# Tuning a nanobody against a Streptomyces subtilisin inhibitor-like protein

The target is a subtilisin inhibitor-like protein from Streptomyces. The binding site lies across a set of beta strands and their neighboring loops.

Target sequence: MNRLTRTAALAAALMATCLLAPGTTAHAASGDWLSLTVTRPGTTGGGTRAALLLCDPPQGHPKAAEACAELSAADGDFSRLGDSATLCPLIYAPVRASAHGRWNGRRIDHERTYGNACELRAATGDVFALEG

Starting nanobody: QVQLQESGGGSVQAGGSLRLSCVASGSTSGIALMDWYRQAPGKQRELVAGILSNGGTSYGDFVKGRFTISRDNAKNTVYLQMDSLKPEDTAVYYCAALAAVRPGFMELYWGHGTQVTVSS

Backbone model:
């Protein structure tokens, strides 16, 4: 006589167990993201451009789709960006490019100073093209 | 505009701990990311840690494991817990905020810095 009530109680217990797993707030923080900056040393304000790049979907960057595609092709390895065949003038107008955040579960902490904006673009493609 | 004020700096012996605070005020609703940077004399500024408004974190390669960034959204405050301090951690520590100012445009704001001095 108690089998139907035991079966109903077990079904309710399973439902209650499923309701006790509120993981949605815990994993909202774990996407790929990159904070990107380009700075011209020696400027007094207004010499820094910045973006917060997201890729799912591409946004937060003047060329978000292109930057995300180039980073994906390089598997987040900044040394693999760009086009080594590009020729640049030998003009010294330094720019500092930095990136930090997360990419495919890895922490990113990249920084490099380039001799000029052409060299930055040649080495990094669209990723640091923050001028819009 | 966003204003940032750091506090909690000071002098400590090697192996000690400090906790830095950064309070954001002004137009804070657009802040997407808050960072800590440091700059030692004669060196370039370098990333220490960053935290997204949703809680995602990143750390500079050199400080992973010794420092912890956290936030209190209700107070518009970000913290840097600094443990196992070394003399090479001596620097001015700066808070920075990356905030949306209009669609597609971010602006980076800086605090005035707080000195951390670690003696051997």
């Amino acid at each position: 006589m108690n089998r139907l009530t035991r079966t109903a109680a077990l079904a309710a217990a399973l439902m209650a167990t499923c309701l006790l797993a509120p993981g949605t707030t815990a994993h909202a923080a774990s996407g790929d993201w990159l904070s990107l900056t380009v700075t011209r040393p020696g400027t007094t304000g207004g010499g820094t451009r910045a973006a917060l790049l997201l890729c799912d979907p591409p946004q937060g960057h003047p060329k978000a789709a292109e930057a995300c595609a180039e980073l994906s092709a390089a598997d987040g390895d900044f040394s693999r960006l760009g086009d080594s065949a590009t020729l640049c003038p030998l003009i010294y107008a330094p720019v500092r490019a930095s990136a930090h955040g997360r990419w495919n579960g890895r922490r990113i902490d990249h920084e490099r100073t380039y001799g000029n904006a052409c060299e930055l673009r040649a080495a990094t493609g669209d990723v640091f093209a923050l001028e819009g | 505009q966003v204003q940032l004020q750091e506090s909690g700096g000071g002098s400590v012996q090697a192996g000690g701990s400090l906790r830095l605070s950064c309070v954001a005020s002004g137009s804070t609703s657009g802040i997407a990311l808050m960072d800590w940077y440091r700059q030692a004399p004669g060196k370039q500024r370098e990333l220490v840690a960053g935290i997204l408004s949703n809680g995602g974190t990143s750390y500079g390669d050199f400080v992973k494991g010794r420092f912890t960034i956290s936030r209190d959204n209700a107070k518009n405050t970000v913290y840097l817990q600094m443990d196992s301090l070394k003399p090479e951690d001596t620097a001015v520590y700066y808070c920075a905020a990356l905030a949306a100012v209009r669609p597609g445009f971010m602006e980076l704001y800086w605090g005035h810095g707080t000195q951390v001095t670690v003696s051997s």

Residues are numbered sequentially along each chain, not by an antibody scheme. Each round mutates the template, meaning the best design so far. All structures and effects on binding here are computed predictions, not measurements.

## Round 1: L98N

Problem: L98, in the binder's CDR3 loop, rests against target L52. Would dropping L98N from the panel mean missing a better binder?

Solution: No, predicted binding falls sharply, and the template stays. N98 only grazes target S35 and A50. A polar amide probably cannot replace leucine's hydrophobic contact.

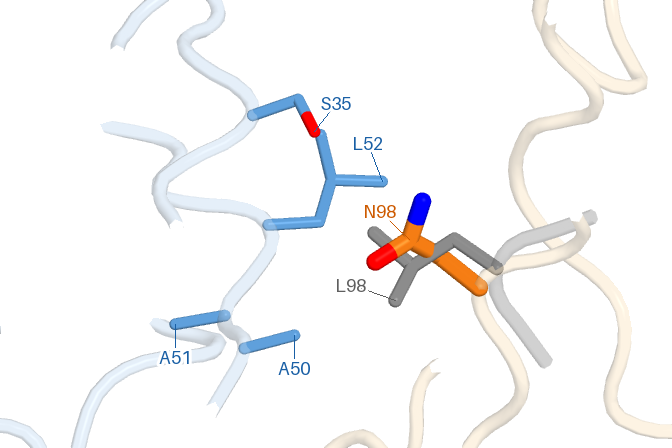
L98N near target S35, A50 and L52, with the old side chain gray, the new one orange and target residues blue. Here and below, any dashes link polar atoms that lie close in one sampled model; some don't hold up in repeat predictions, and the text doesn't count them.

## Round 2: G56D, S58N and L98W

Problem: In CDR2, G56 brushes target A29 and W33, while S58 contacts target W33 and hydrogen-bonds to the G101 backbone. L98 meets target L52. Would the nanobody bind better or worse after G56D, S58N and L98W?

Solution: Much worse, the prediction says, so none is kept. No reliable binding pose emerges, and no single mutation can be blamed.

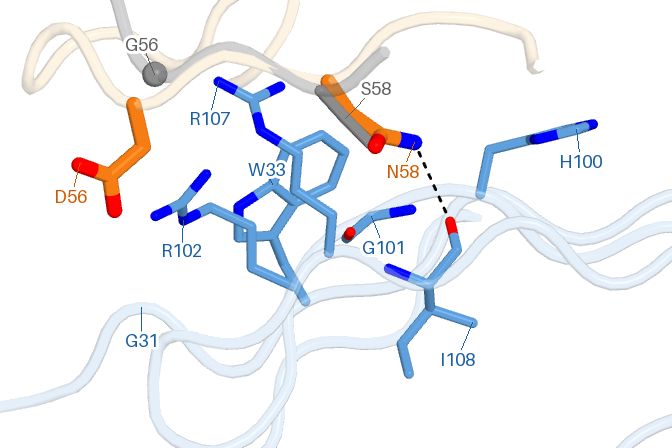
S58N and G56D near target W33, G101 and R102.

## Round 3: L108I

Problem: CDR3 residue L108 skims target T37, T48 and A50. Should L108I count as a downgrade from the template?

Solution: No, it is modelled as a lateral move and is not adopted. The isoleucine settles against target A50, but rearranging a similar hydrophobic side chain apparently adds little.

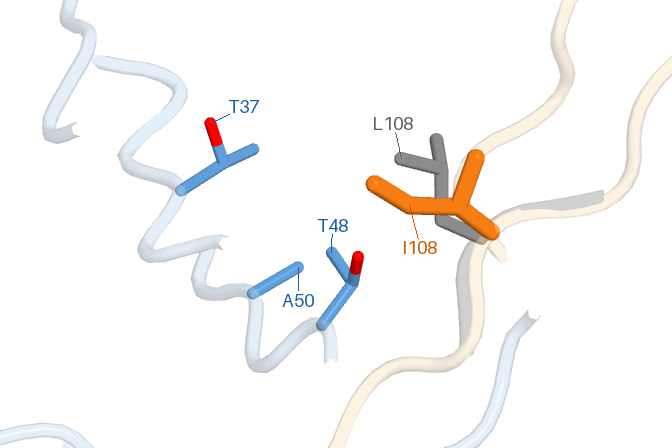
L108I beside target T37, T48 and A50.

## Round 4: A100Y

Problem: A100 in CDR3 has no consistent contact with the target. Does A100Y improve complementarity?

Solution: No, predicted binding is about the same, and the template stands. The tyrosine just reaches target G60, probably burying too little surface to matter.

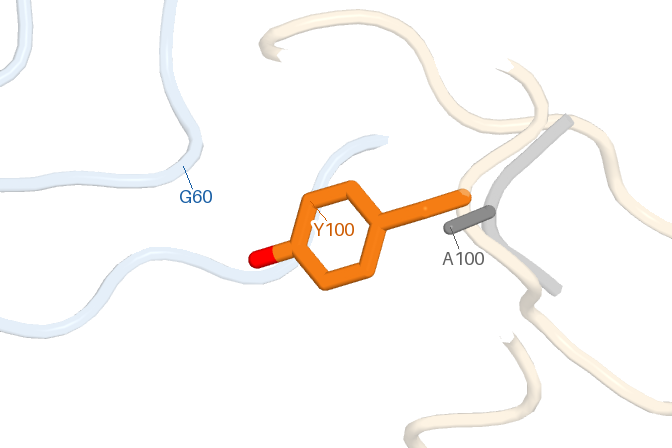
A100Y near target G60.

## Round 5: L98F, A100P and G104V

Problem: Within CDR3, L98 leans on target L52, while A100 and G104 have no regular partners. Is binding worse or better with L98F, A100P and G104V?

Solution: Far worse in the prediction, so all three are discarded. F98 lies against target A50, A51 and L52, V104 makes a backbone hydrogen bond with target G60, and P100 stays out of contact. Binder L52 and D61 lose their packing against target L52 and D109, respectively. These mixed changes do not clearly explain the drop.

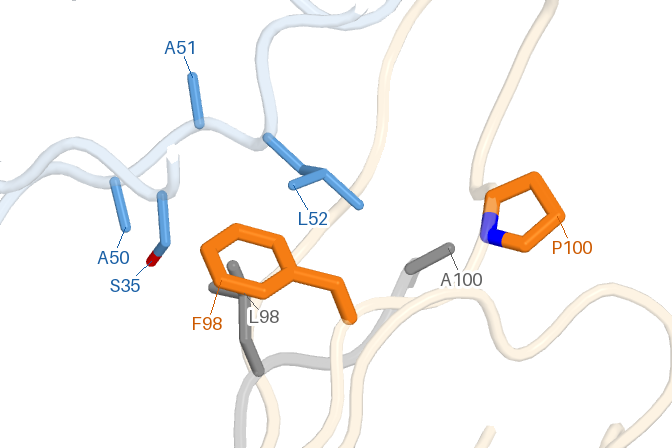
L98F and A100P with target S35, A50, A51 and L52.

## Round 6: M106I

Problem: M106 in CDR3 nestles against target A51 and L52. Is M106I predicted to strengthen or weaken binding?

Solution: To weaken it greatly, so M106 stays. The variant cannot be placed confidently on the target. Isoleucine branches close to the backbone and may not fit where flexible methionine does.

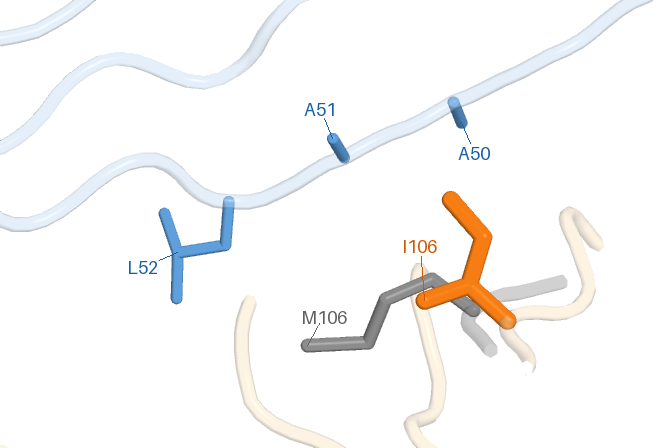
M106I laid onto the template's pose, beside target A50, A51 and L52.

## Round 7: M106A

Problem: M106A shortens the same side chain facing target A51 and L52. Would leaving it out mean missing a better binder?

Solution: No, leave it out: computed binding declines steeply. Again there is no dependable pose. Alanine is unlikely to clash, which suggests that methionine's packing itself matters.

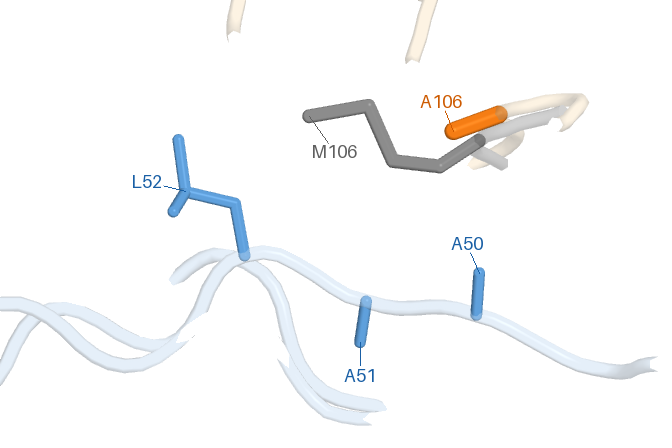
M106A laid onto the template's pose, beside target A50, A51 and L52.

## Round 8: S58N, L98W and L108I

Problem: Binder S58 contacts target W33 and G101, L98 meets target L52, and L108 skims target T37, T48 and A50. Would binding be better or worse after S58N, L98W and L108I?

Solution: Better, by prediction, and this becomes the template. W98 spreads across target S35, L36, T37 and A50. N58 still packs against target W33 and G101, and binder I108 meets target A50. M106 gains a backbone hydrogen bond with target A50 and F105 reaches target P62, although D35 loses its hydrogen bond to target H100.

A broad indole ring plausibly suits this patch of mostly small side chains, but this round isolates no mutation. S58N and L98W also appear in round 2, so context seems to matter.

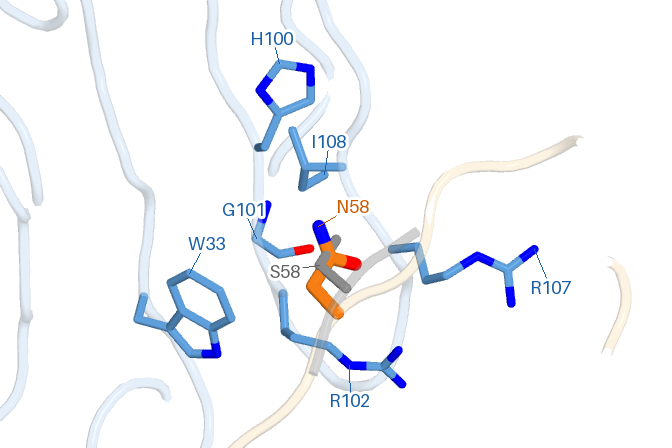
S58N among target W33, H100, G101 and I108.

## Round 9: G56D

Problem: Binder G56 lightly touches target W33. Is G56D a downgrade from the new template?

Solution: No, predicted binding holds level, and the template is unchanged. D56 only brushes target S30 and W33, probably leaving its charge in solvent. That tolerance leaves round 2's result unexplained.

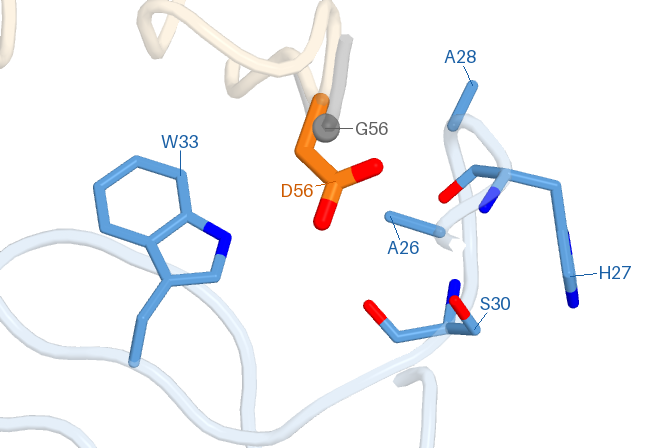
G56D near target S30 and W33.

## Round 10: Y59W

Problem: Y59 in CDR2 makes glancing contact with target R107. Does Y59W improve the fit?

Solution: No, computed binding is essentially unchanged, so Y59 stays. W59 lies against target R102 and R107, with a backbone hydrogen bond to the latter. Aromatic rings often pair with arginine, but these flexible partners may offer little net gain.

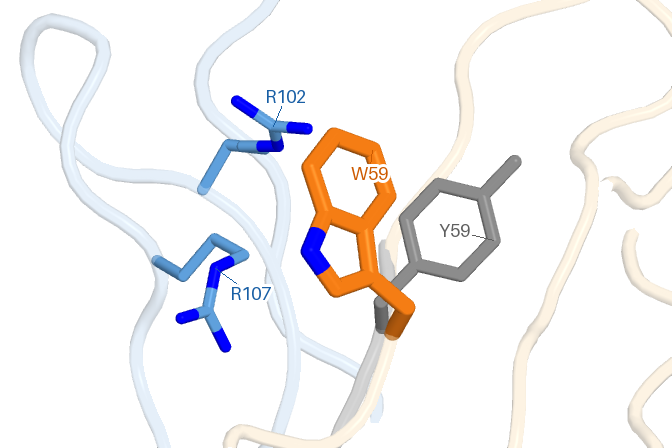
Y59W with target R102 and R107.

## Round 11: M106F

Problem: Binder M106 now covers target A50, A51 and L52 and shares a backbone hydrogen bond with that A50. Is binding worse or better with M106F?

Solution: It is predicted to be far worse, and methionine is retained. F106 shifts to target L52, L54 and G60, the backbone bond disappears, and W98 loses target L36 and T37. The rigid ring likely pushes CDR3 out of position.

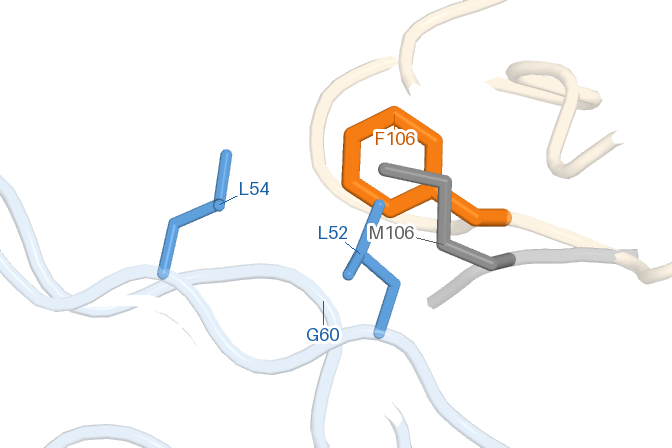
M106F near target L52, L54 and G60, with the old binder laid onto the new pose.

## Round 12: A32S, L33I and L52R

Problem: In CDR1, A32 grazes target L52. Binder L33 and L52 both press against target W33 and L52. Are A32S, L33I and L52R together expected to strengthen or weaken binding?

Solution: The forecast is much weaker binding, so the template stays. No trustworthy pose results. Putting a charged arginine into a hydrophobic cluster is a plausible cause, though the other mutations may contribute.

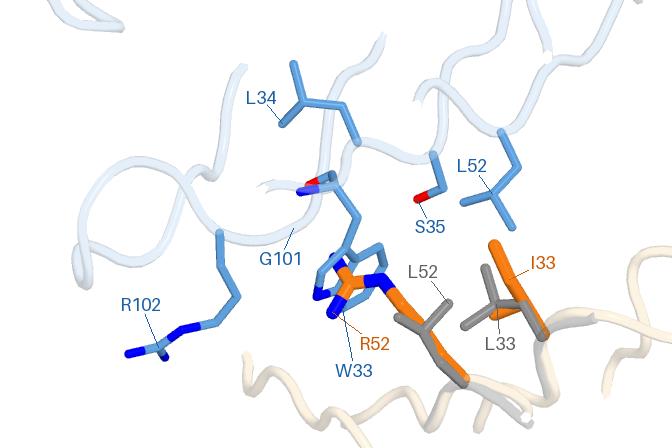
L33I and L52R laid onto the template's pose, near target W33, S35 and L52.

## Round 13: G56S

Problem: Binder G56 sits at the edge of target W33. Would skipping G56S mean missing a better binder?

Solution: No, it is predicted to bind similarly and is set aside. S56 hydrogen-bonds to target W33, and neighboring binder residues gain bonds too. These may merely replace bonds to water.

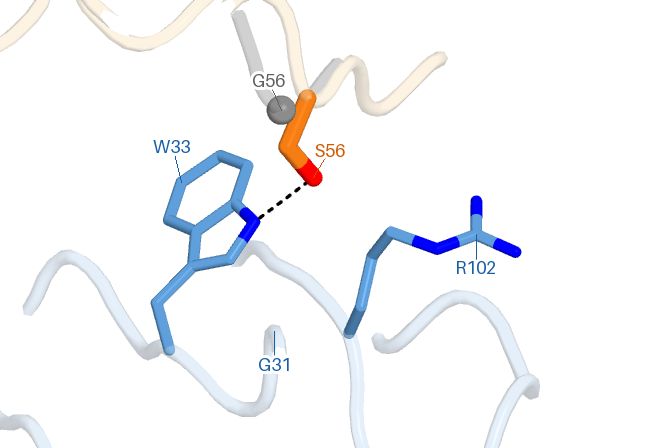
G56S near target G31, W33 and R102.

## Round 14: F105T

Problem: F105 in CDR3 rests on target loop residues P62, L130 and G132. Would the nanobody bind better or worse after F105T?

Solution: Neither, in the model, so F105 remains. T105 gives up those contacts and scarcely reaches target A50, suggesting that the ring's packing contributes little.

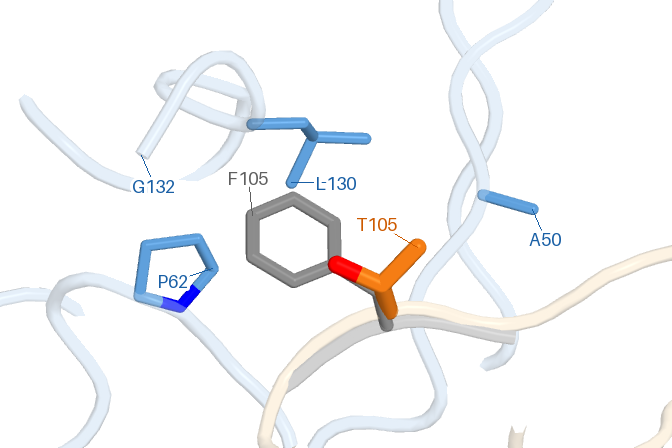
F105T with target A50, P62, L130 and G132.

## Round 15: W98L

Problem: Binder W98 spans target S35, L36, T37 and A50. Should W98L, which restores the starting residue, be considered a downgrade?

Solution: Yes, a predicted downgrade, so W98 is kept. Leucine returns to target L52. Some original hydrogen bonds come back, but M106 loses its backbone bond to target A50. This isolates tryptophan's benefit in this template, which probably comes from covering the strands and positioning CDR3.

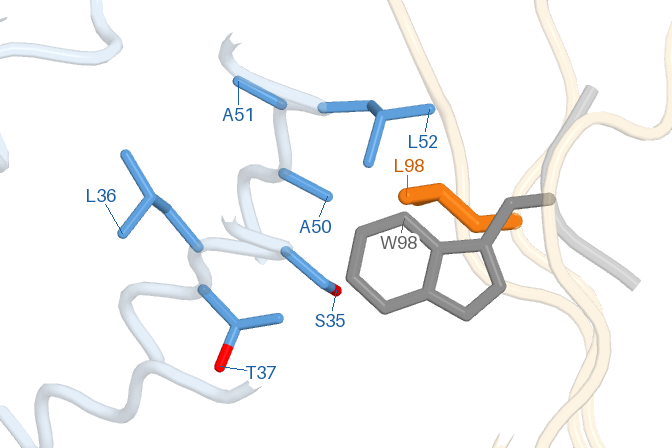
W98L against target S35, L36, T37, A50 and L52.

## Round 16: G104N

Problem: G104 in CDR3 lightly contacts target A50, A51, G60, H61 and P62. Does G104N improve complementarity?

Solution: Yes, predicted binding improves, and the mutation joins the template. N104 packs against target H61 and P62. F105 also gains target R49, and N58 hydrogen-bonds to the backbone of target I108. Asparagine may fill space that glycine leaves empty while tolerating a similar turn in the backbone.

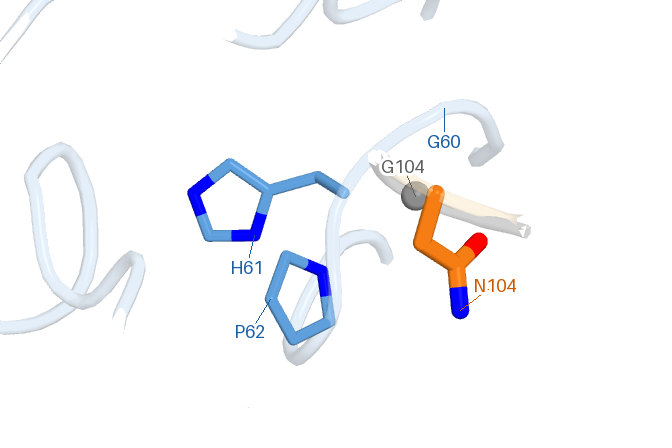
G104N beside target G60, H61 and P62.

## The design with S58N, L98W, G104N and L108I

The best design overall comes from round 16 and is predicted to bind better than the starting nanobody, with a confidently modelled interface.

Final sequence: QVQLQESGGGSVQAGGSLRLSCVASGSTSGIALMDWYRQAPGKQRELVAGILSNGGTNYGDFVKGRFTISRDNAKNTVYLQMDSLKPEDTAVYYCAAWAAVRPNFMEIYWGHGTQVTVSS

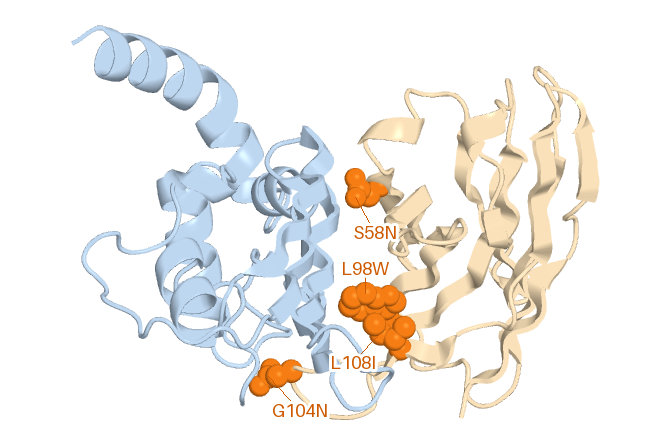
The final complex, with the target pale blue, the binder pale orange and the mutated side chains as orange spheres.

## What this target wants

The predictions favor hydrophobic packing across the target's strands. At binder position 106, they prefer slender, flexible methionine against target A50, A51 and L52. At 98, tryptophan beats leucine when binder N58 and I108 are present. At 104, asparagine beats glycine beside target H61 and P62. Binder L33 and L52 look worth preserving against target W33, although they are only changed as part of a group.

The predictions argue against isoleucine, alanine or phenylalanine at binder 106, asparagine at 98 and, more tentatively, a charge at 52. The single mutations tried at binder 56, 59, 100, 105 and 108 make little computed difference, even when they add contacts. What seems to count is the right shape at the few positions that carry the interface.